User: What surface of the target does the binder cover?

Advisor: It covers a largely hydrophobic face of a DUF4262 domain-containing protein from Rhizobium fredii, formed by helices, neighboring strands and loops near both ends of the chain. The binder, a 67-residue minibinder, meets it mainly with its first two helices and the loop between them.

User: Here are the starting sequences.

Target: MYKKVFSKISSDIERCGRSVIGVFGGETGFVYTIGNYLAGLPELLIVAPIHLEQLGSLVNYASDRLLDKGPNEIADGSLIDIGGKYPMKVRQVGVFAKNTFAVQASLYLKTDAYALVQLLLPDTQGRYPGDPDCEDPFRQQPLVLQV

Binder: DDHELVEEAVDRILKRPPKNEQLKYALYEIINIIGDFLFDDEDEELDEDDIKFLIKLLKKVIKYLKQ

The two are predicted to dock like this:
Amino acid sequence: MYKKVFSKISSDIERCGRSVIGVFGGETGFVYTIGNYLAGLPELLIVAPIHLEQLGSLVNYASDRLLDKGPNEIADGSLIDIGGKYPMKVRQVGVFAKNTFAVQASLYLKTDAYALVQLLLPDTQGRYPGDPDCEDPFRQQPLVLQV
Amino acid sequence: DDHELVEEAVDRILKRPPKNEQLKYALYEIINIIGDFLFDDEDEELDEDDIKFLIKLLKKVIKYLKQ
């Protein structure tokens, strides 16, 4: 168990099954989970110009949905329904995202073997970044490099 | 040691750093890790060893940004 910094992560995992890291980024920040891997689930990443507390709630709802449905592989382009008007869209990501965004997950878990997926948030019409006419600010979600 | 963890995190990011517009997220993560590991106790001032360590980290990041 690593020192003071990781004690909060461990406490969150023990009590809730996961910890959520929020990273400020001026206009666009991001959140990711640490601990889903221990339950056989992917770690989740959202990168969006939306308040971090809201992003944190969204990754928790998505994680709880995946936990409820059992440990399943999330294919690229799959949809996760968390009770909103439109689902979140899954993008499979890999070593780039682990080394750019989810660095504390890699350090805490002491492995890069965990699965990591990016979740795209829908606009008010169920569109995602890359779709024609996707509305701001939802269009501003970066499409994380998938290598 | 927290310095070792922070340095490992920075080295991991800078080993194959993004060369596109997504570089900024790597920098955000470095800043966040520094904040979590070195500035978590707001009542503590940085000592001489912390300052030297931060300079070392910044030199690594600057070296990357100049290429």

How should I read the effects of editing the binder?

Advisor: The structures are modeled and the binding effects predicted from them, so nothing here is measured. Each step is compared with the current lead, initially the starting design.

User: What happens with Q to F at position 22 and N to H at position 32?

Advisor: Together they are predicted to stabilize the complex. In the binder's loop, Q22 lies against target F96 and hydrogen bonds to the L143 backbone. F22 gives up that bond but reaches target F101, P142, V144 and L145 as well, a nonpolar pocket that plausibly suits an aromatic ring. On helix 2, H32 keeps the contact with target V23, adds I21 and hydrogen bonds to Q104. Neither edit can take sole credit, and both enter the current lead.

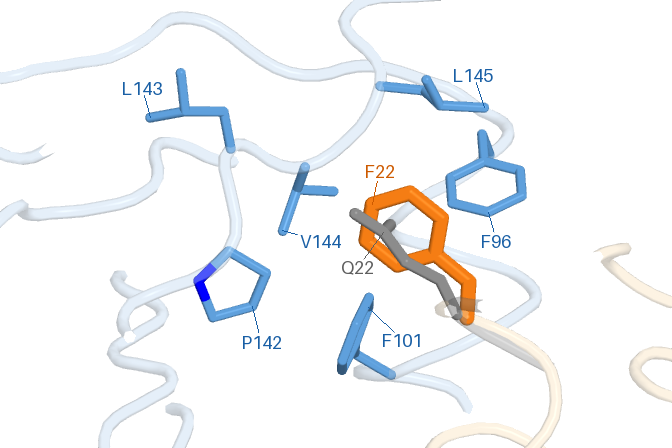
Q to F at position 22, with the old side chain in gray, the new one in orange, and target residues including F96, F101 and V144 in blue. Here and below, any dashes link polar atoms that lie close in one sampled model; only those that persist from model to model count as bonds in the text.

User: And E to N at position 29?

Advisor: This edit is predicted to be helpful and is carried forward. E29, on helix 2, hydrogen bonds to target Y32 and the V103 backbone. N29 stays against target F30 but bonds to the backbone of T100 and F101 instead. A short, neutral amide probably fits these hydrophobic surroundings better than a charged carboxylate.

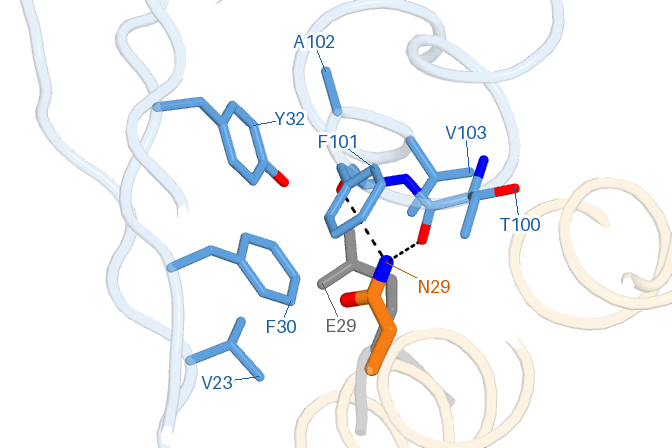
E to N at position 29, with target F30, Y32, T100, F101 and V103.

User: What about R to A at position 16?

Advisor: The prediction is that it stabilizes the complex, so the current lead now includes F22, H32, N29 and A16. In the binder's loop, R16 only grazes target V95, F96 and N99, whereas A16 rests on F96. Binder F22 also gains target L143, though binder P18 leaves F96. A methyl group may settle against that ring more easily than a long, charged chain.

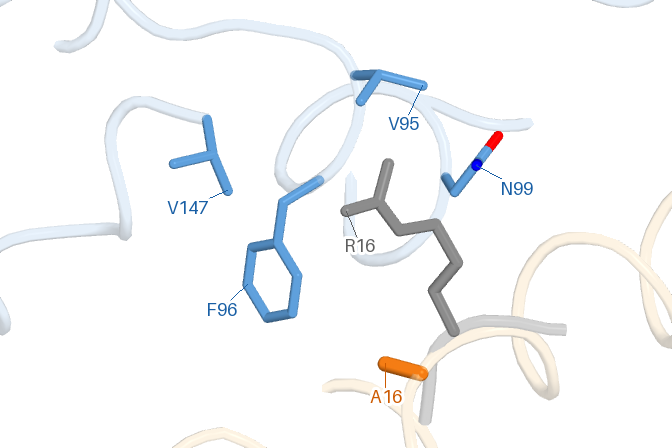
R to A at position 16, with target V95, F96 and N99.

User: Suppose we combine D to E at position 2 with K to E at position 24.

Advisor: The pair is predicted to be harmless, with no gain, and the current lead stays. At the start of helix 1, D2 touches target M1 and Y2 and bonds to the Y2 backbone; E2 shifts its bond to the M1 backbone. On helix 2, K24 hardly reaches target T28 and E24 has no lasting contact, so reversing that charge seems to matter little.

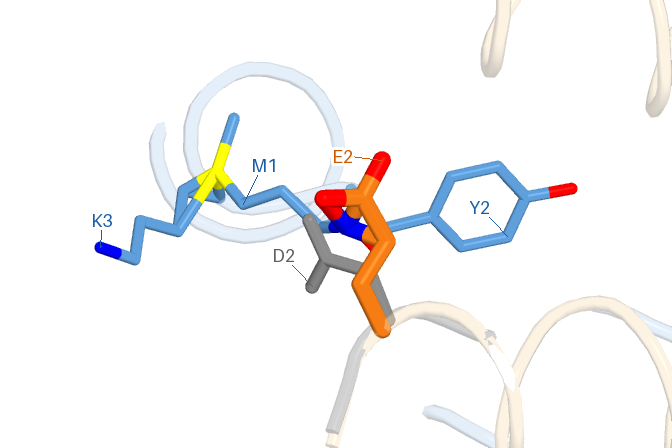
D to E at position 2, with target M1, Y2 and K3.

User: How does Y to M at position 28 fare?

Advisor: It is predicted to be neutral and is not kept. Y28, on helix 2, sits against target G25 and T28, and the flexible methionine extends to V23 and F24 too. Elsewhere, the salt bridge from binder D41 to target K4 disappears. Touching more of the target locally need not improve the whole design.

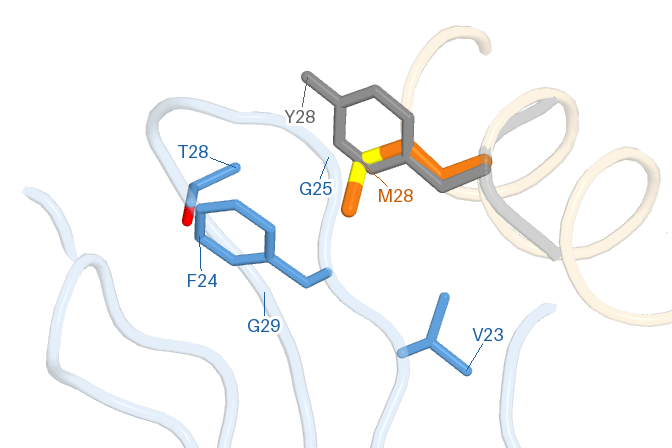
Y to M at position 28, with target V23, F24, G25 and T28.

User: What does E to Q at position 8 do?

Advisor: Predicted stability is about the same, so E8 stays. This helix 1 residue leans on target L107, which Q8 only brushes. Neither the charge nor that contact appears important.

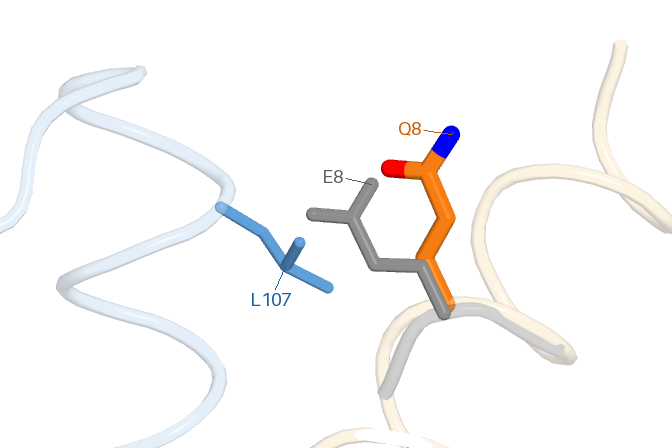
E to Q at position 8, with target L107.

User: And F to N at position 22?

Advisor: That is predicted to destabilize the complex and is set aside. N22 retains target F96 but loses F101 and the stretch from P142 to L145. The hydrogen bond from binder D36 to target Q104 also goes. As a lone edit, it suggests that filling this pocket with a large nonpolar side chain matters.

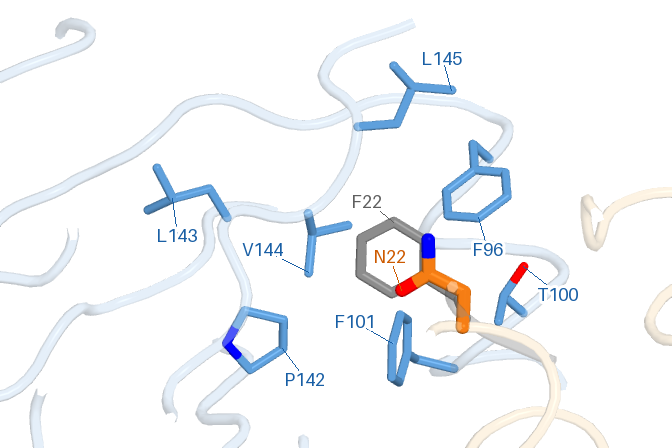
F to N at position 22, with target F96, F101 and P142 to L145.

User: What follows from D to Q at position 36?

Advisor: The edit is predicted to be harmless, leaving the current lead in place. Both side chains reach from helix 2 to target Y2 and V5 and hydrogen bond to Q104. An amide can apparently do the carboxylate's job here.

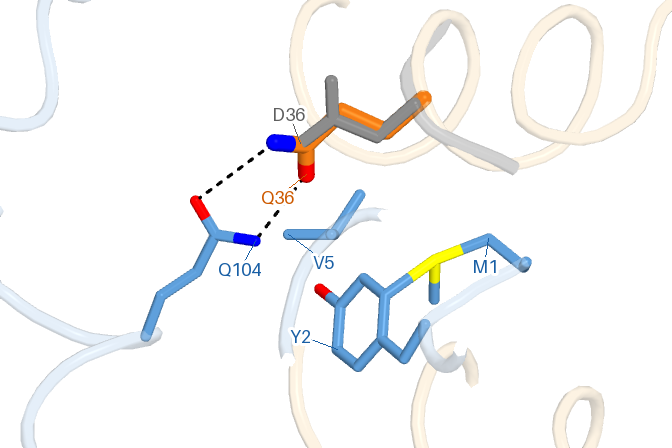
D to Q at position 36, with target Y2, V5 and Q104.

User: Take A to V at position 16 together with I to F at position 33.

Advisor: This step is predicted to be very harmful, and both edits are dropped. V16 adds target T100 to its contact with F96. On helix 2, I33 touches target Q104, while F33 also meets Y2, V103 and L107. Meanwhile binder F22 loses target F101 and L143, and binder R12 loses V103. The added bulk may push the binder out of its seat, but the blame cannot be assigned to either edit.

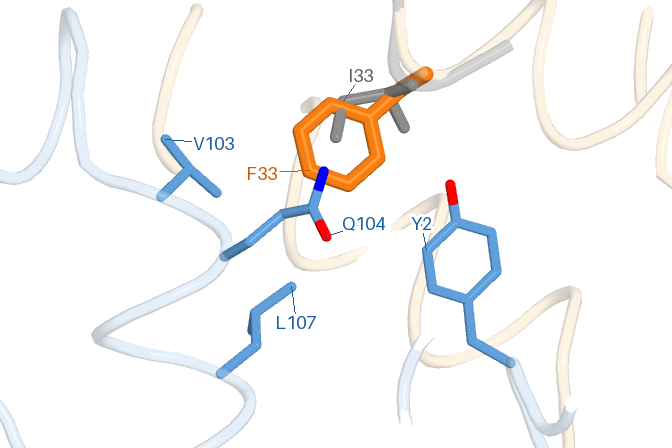
I to F at position 33, with target Y2, V103, Q104 and L107.

User: What about A to F at position 26?

Advisor: It is predicted to destabilize the complex strongly, so A26 remains. This helix 2 alanine scarcely touches target T100. F26 presses on T100 and F96, and binder I33 loses target Q104. The contacts alone do not explain so large an effect; perhaps there is too little room for a ring.

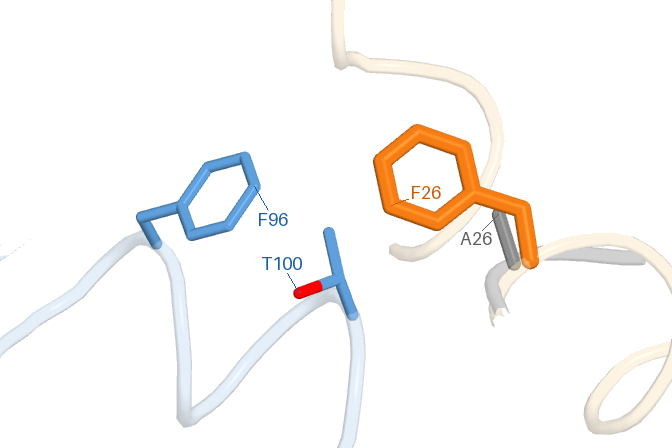
A to F at position 26, with target F96 and T100.

User: How about L to I at position 5?

Advisor: No real change is predicted, and L5 is retained. From helix 1, either side chain nestles against target Y2 and F6. These aromatic residues seem to accept both hydrophobic shapes.

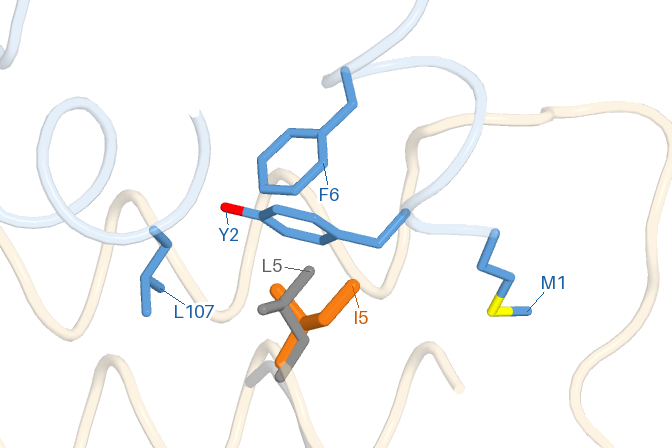
L to I at position 5, with target Y2, F6 and L107.

User: What happens with F to Q at position 22 and I to L at position 33?

Advisor: The combination is predicted to be harmful and is not adopted. Q22 touches target F96 and V144 and bonds to the backbone of L143 and L145, but loses F101 and P142. L33 meets target Q104 just as I33 does. Poorer pocket filling is the likelier cause, given the result for N22, though leucine may contribute.

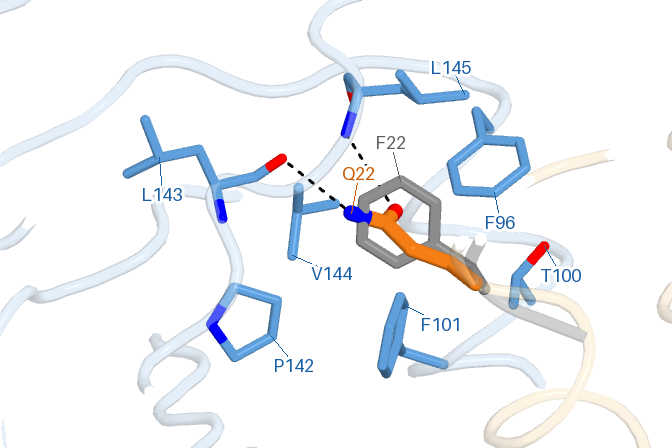
F to Q at position 22, with target F96, F101 and P142 to L145.

User: And D to N at position 2?

Advisor: That one is predicted to be harmless, and the current lead is unchanged. N2 stays against target M1 and Y2 without the backbone hydrogen bond. Both that bond and the negative charge look dispensable.

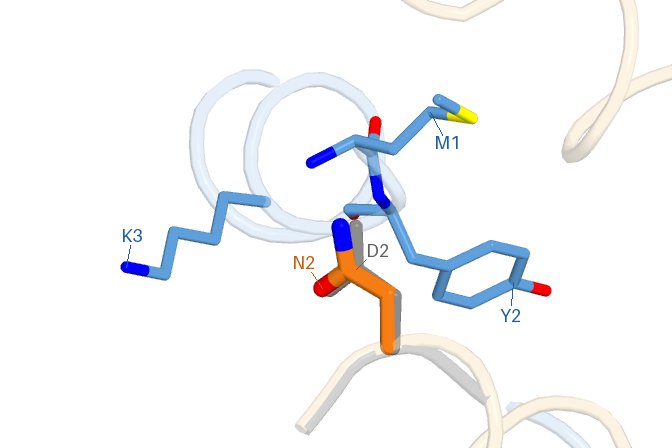
D to N at position 2, with target M1, Y2 and K3.

User: Consider E to L at position 8 with D to K at position 40.

Advisor: The pair is predicted to leave the complex about as stable as before, and neither is kept. L8 makes only glancing contact with target L107. D40, on helix 2, touches target K4 and bonds to the backbone of K4 and V5, whereas K40 merely skims M1 and K4. Binder I33 and D36 also lose target Q104. The contacts do not explain why these losses cost so little.

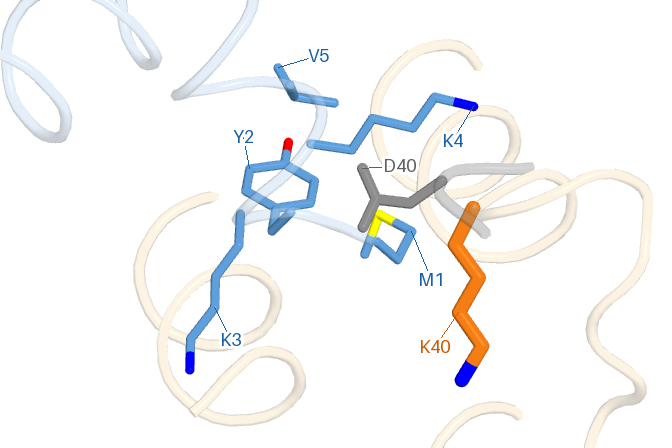
D to K at position 40, with target M1, K4 and V5.

User: What about F to Y at position 22 plus D to G at position 40?

Advisor: Together they are predicted to destabilize the complex, so the current lead holds. Y22 keeps target F96, F101 and V144 and bonds to the L143 and L145 backbone, but loses P142. G40 gives up the bonds to target K4 and V5. K40 loses those too in a neutral step, which hints that the tyrosine hydroxyl fits poorly. However, glycine could also weaken helix 2.

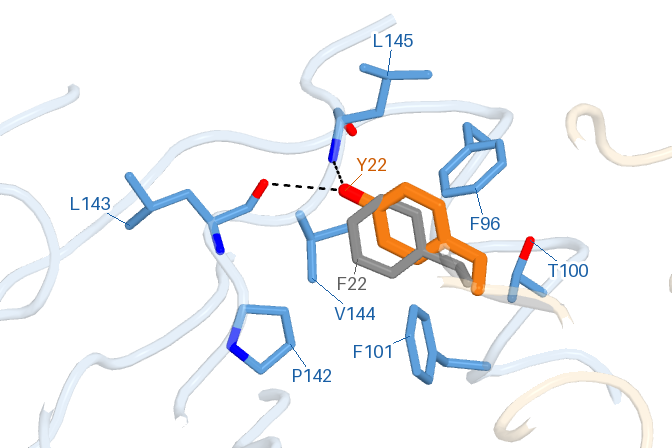
F to Y at position 22, with target F96, F101 and P142 to L145.

User: How does Y to P at position 28 turn out?

Advisor: Its predicted effect is neutral, and Y28 stays. P28 keeps target G25 and loses T28. Proline often disrupts helices, so this tolerance deserves caution, but alongside the methionine result it suggests the aromatic ring is not essential.

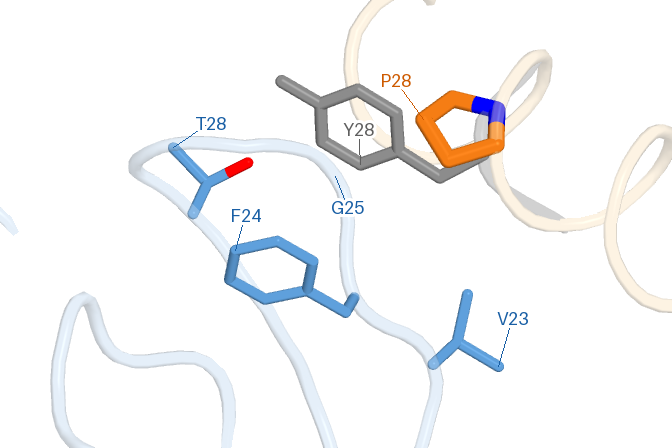
Y to P at position 28, with target V23, F24, G25 and T28.

User: What does D to L at position 2 do?

Advisor: It is predicted to be severely harmful and is discarded. D2 sits against target M1 and Y2, but with L2 the binder has no reliably modeled placement, so there are no new contacts to interpret. Since E and N are tolerated, this position at the start of the helix may need a polar side chain.

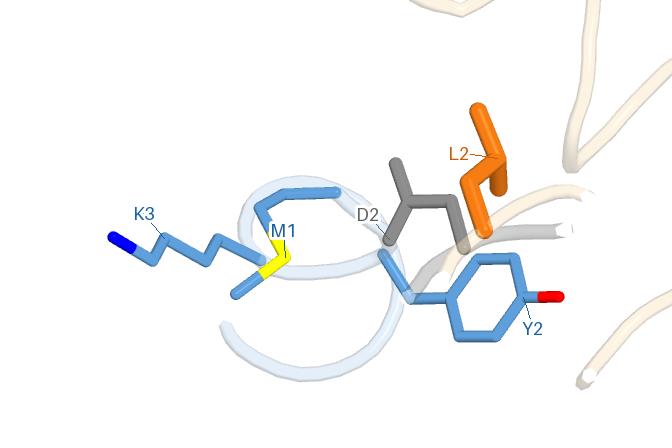
D to L at position 2, with target M1, Y2 and K3.

User: And A to G at position 9?

Advisor: The edit is predicted to be harmless but brings no benefit, so A9 stays. Either residue, on helix 1, makes only faint contact with target V103 and L107, so the methyl group probably adds little.

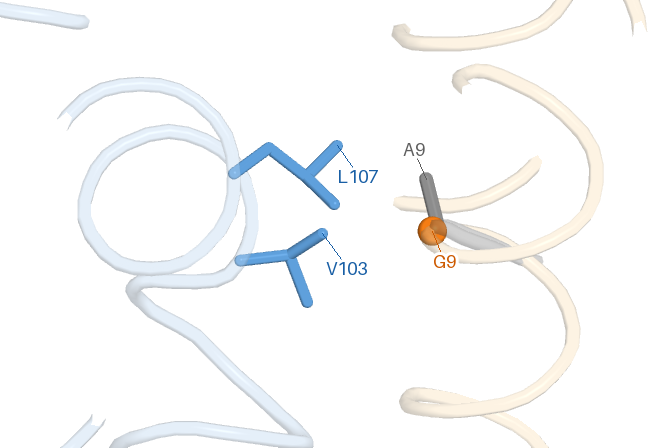
A to G at position 9, with target V103 and L107.

User: Which design comes out best overall?

Advisor: The one carrying Q to F at position 22, N to H at position 32, E to N at position 29 and R to A at position 16. It is predicted to form a far more stable complex than the starting design, with a confidently modeled interface.

Final binder: DDHELVEEAVDRILKAPPKNEFLKYALYNIIHIIGDFLFDDEDEELDEDDIKFLIKLLKKVIKYLKQ

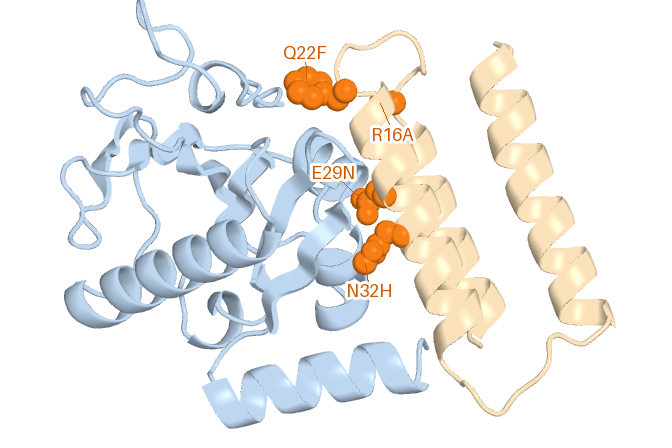
The whole final complex, with the target in pale blue, the binder in pale orange and the side chains that differ from the start as orange spheres.

User: So what does this target want from a binder?

Advisor: The predictions favor phenylalanine at binder position 22, in the pocket formed by target F96, F101 and P142 to L145. They also favor a neutral amide at 29, bonding to the backbone of target T100 and F101, and alanine at 16 against target F96.

Around these, binder Y25 covers target F30, V47 and F101, R12 forms a salt bridge with target D112, and H32 lies on target V23, although none is tested alone. Binder position 5 accepts leucine or isoleucine against target Y2 and F6, and 36 accepts aspartate or glutamine bonding to target Q104. Positions 8, 9 and 28 tolerate the changes tried.

The predictions argue against more polar residues at 22, leucine in place of a polar residue at 2, a bulky ring at 26, and enlarging 16 and 33 together. They favor side chains that fit the available space over those that simply touch more of the target.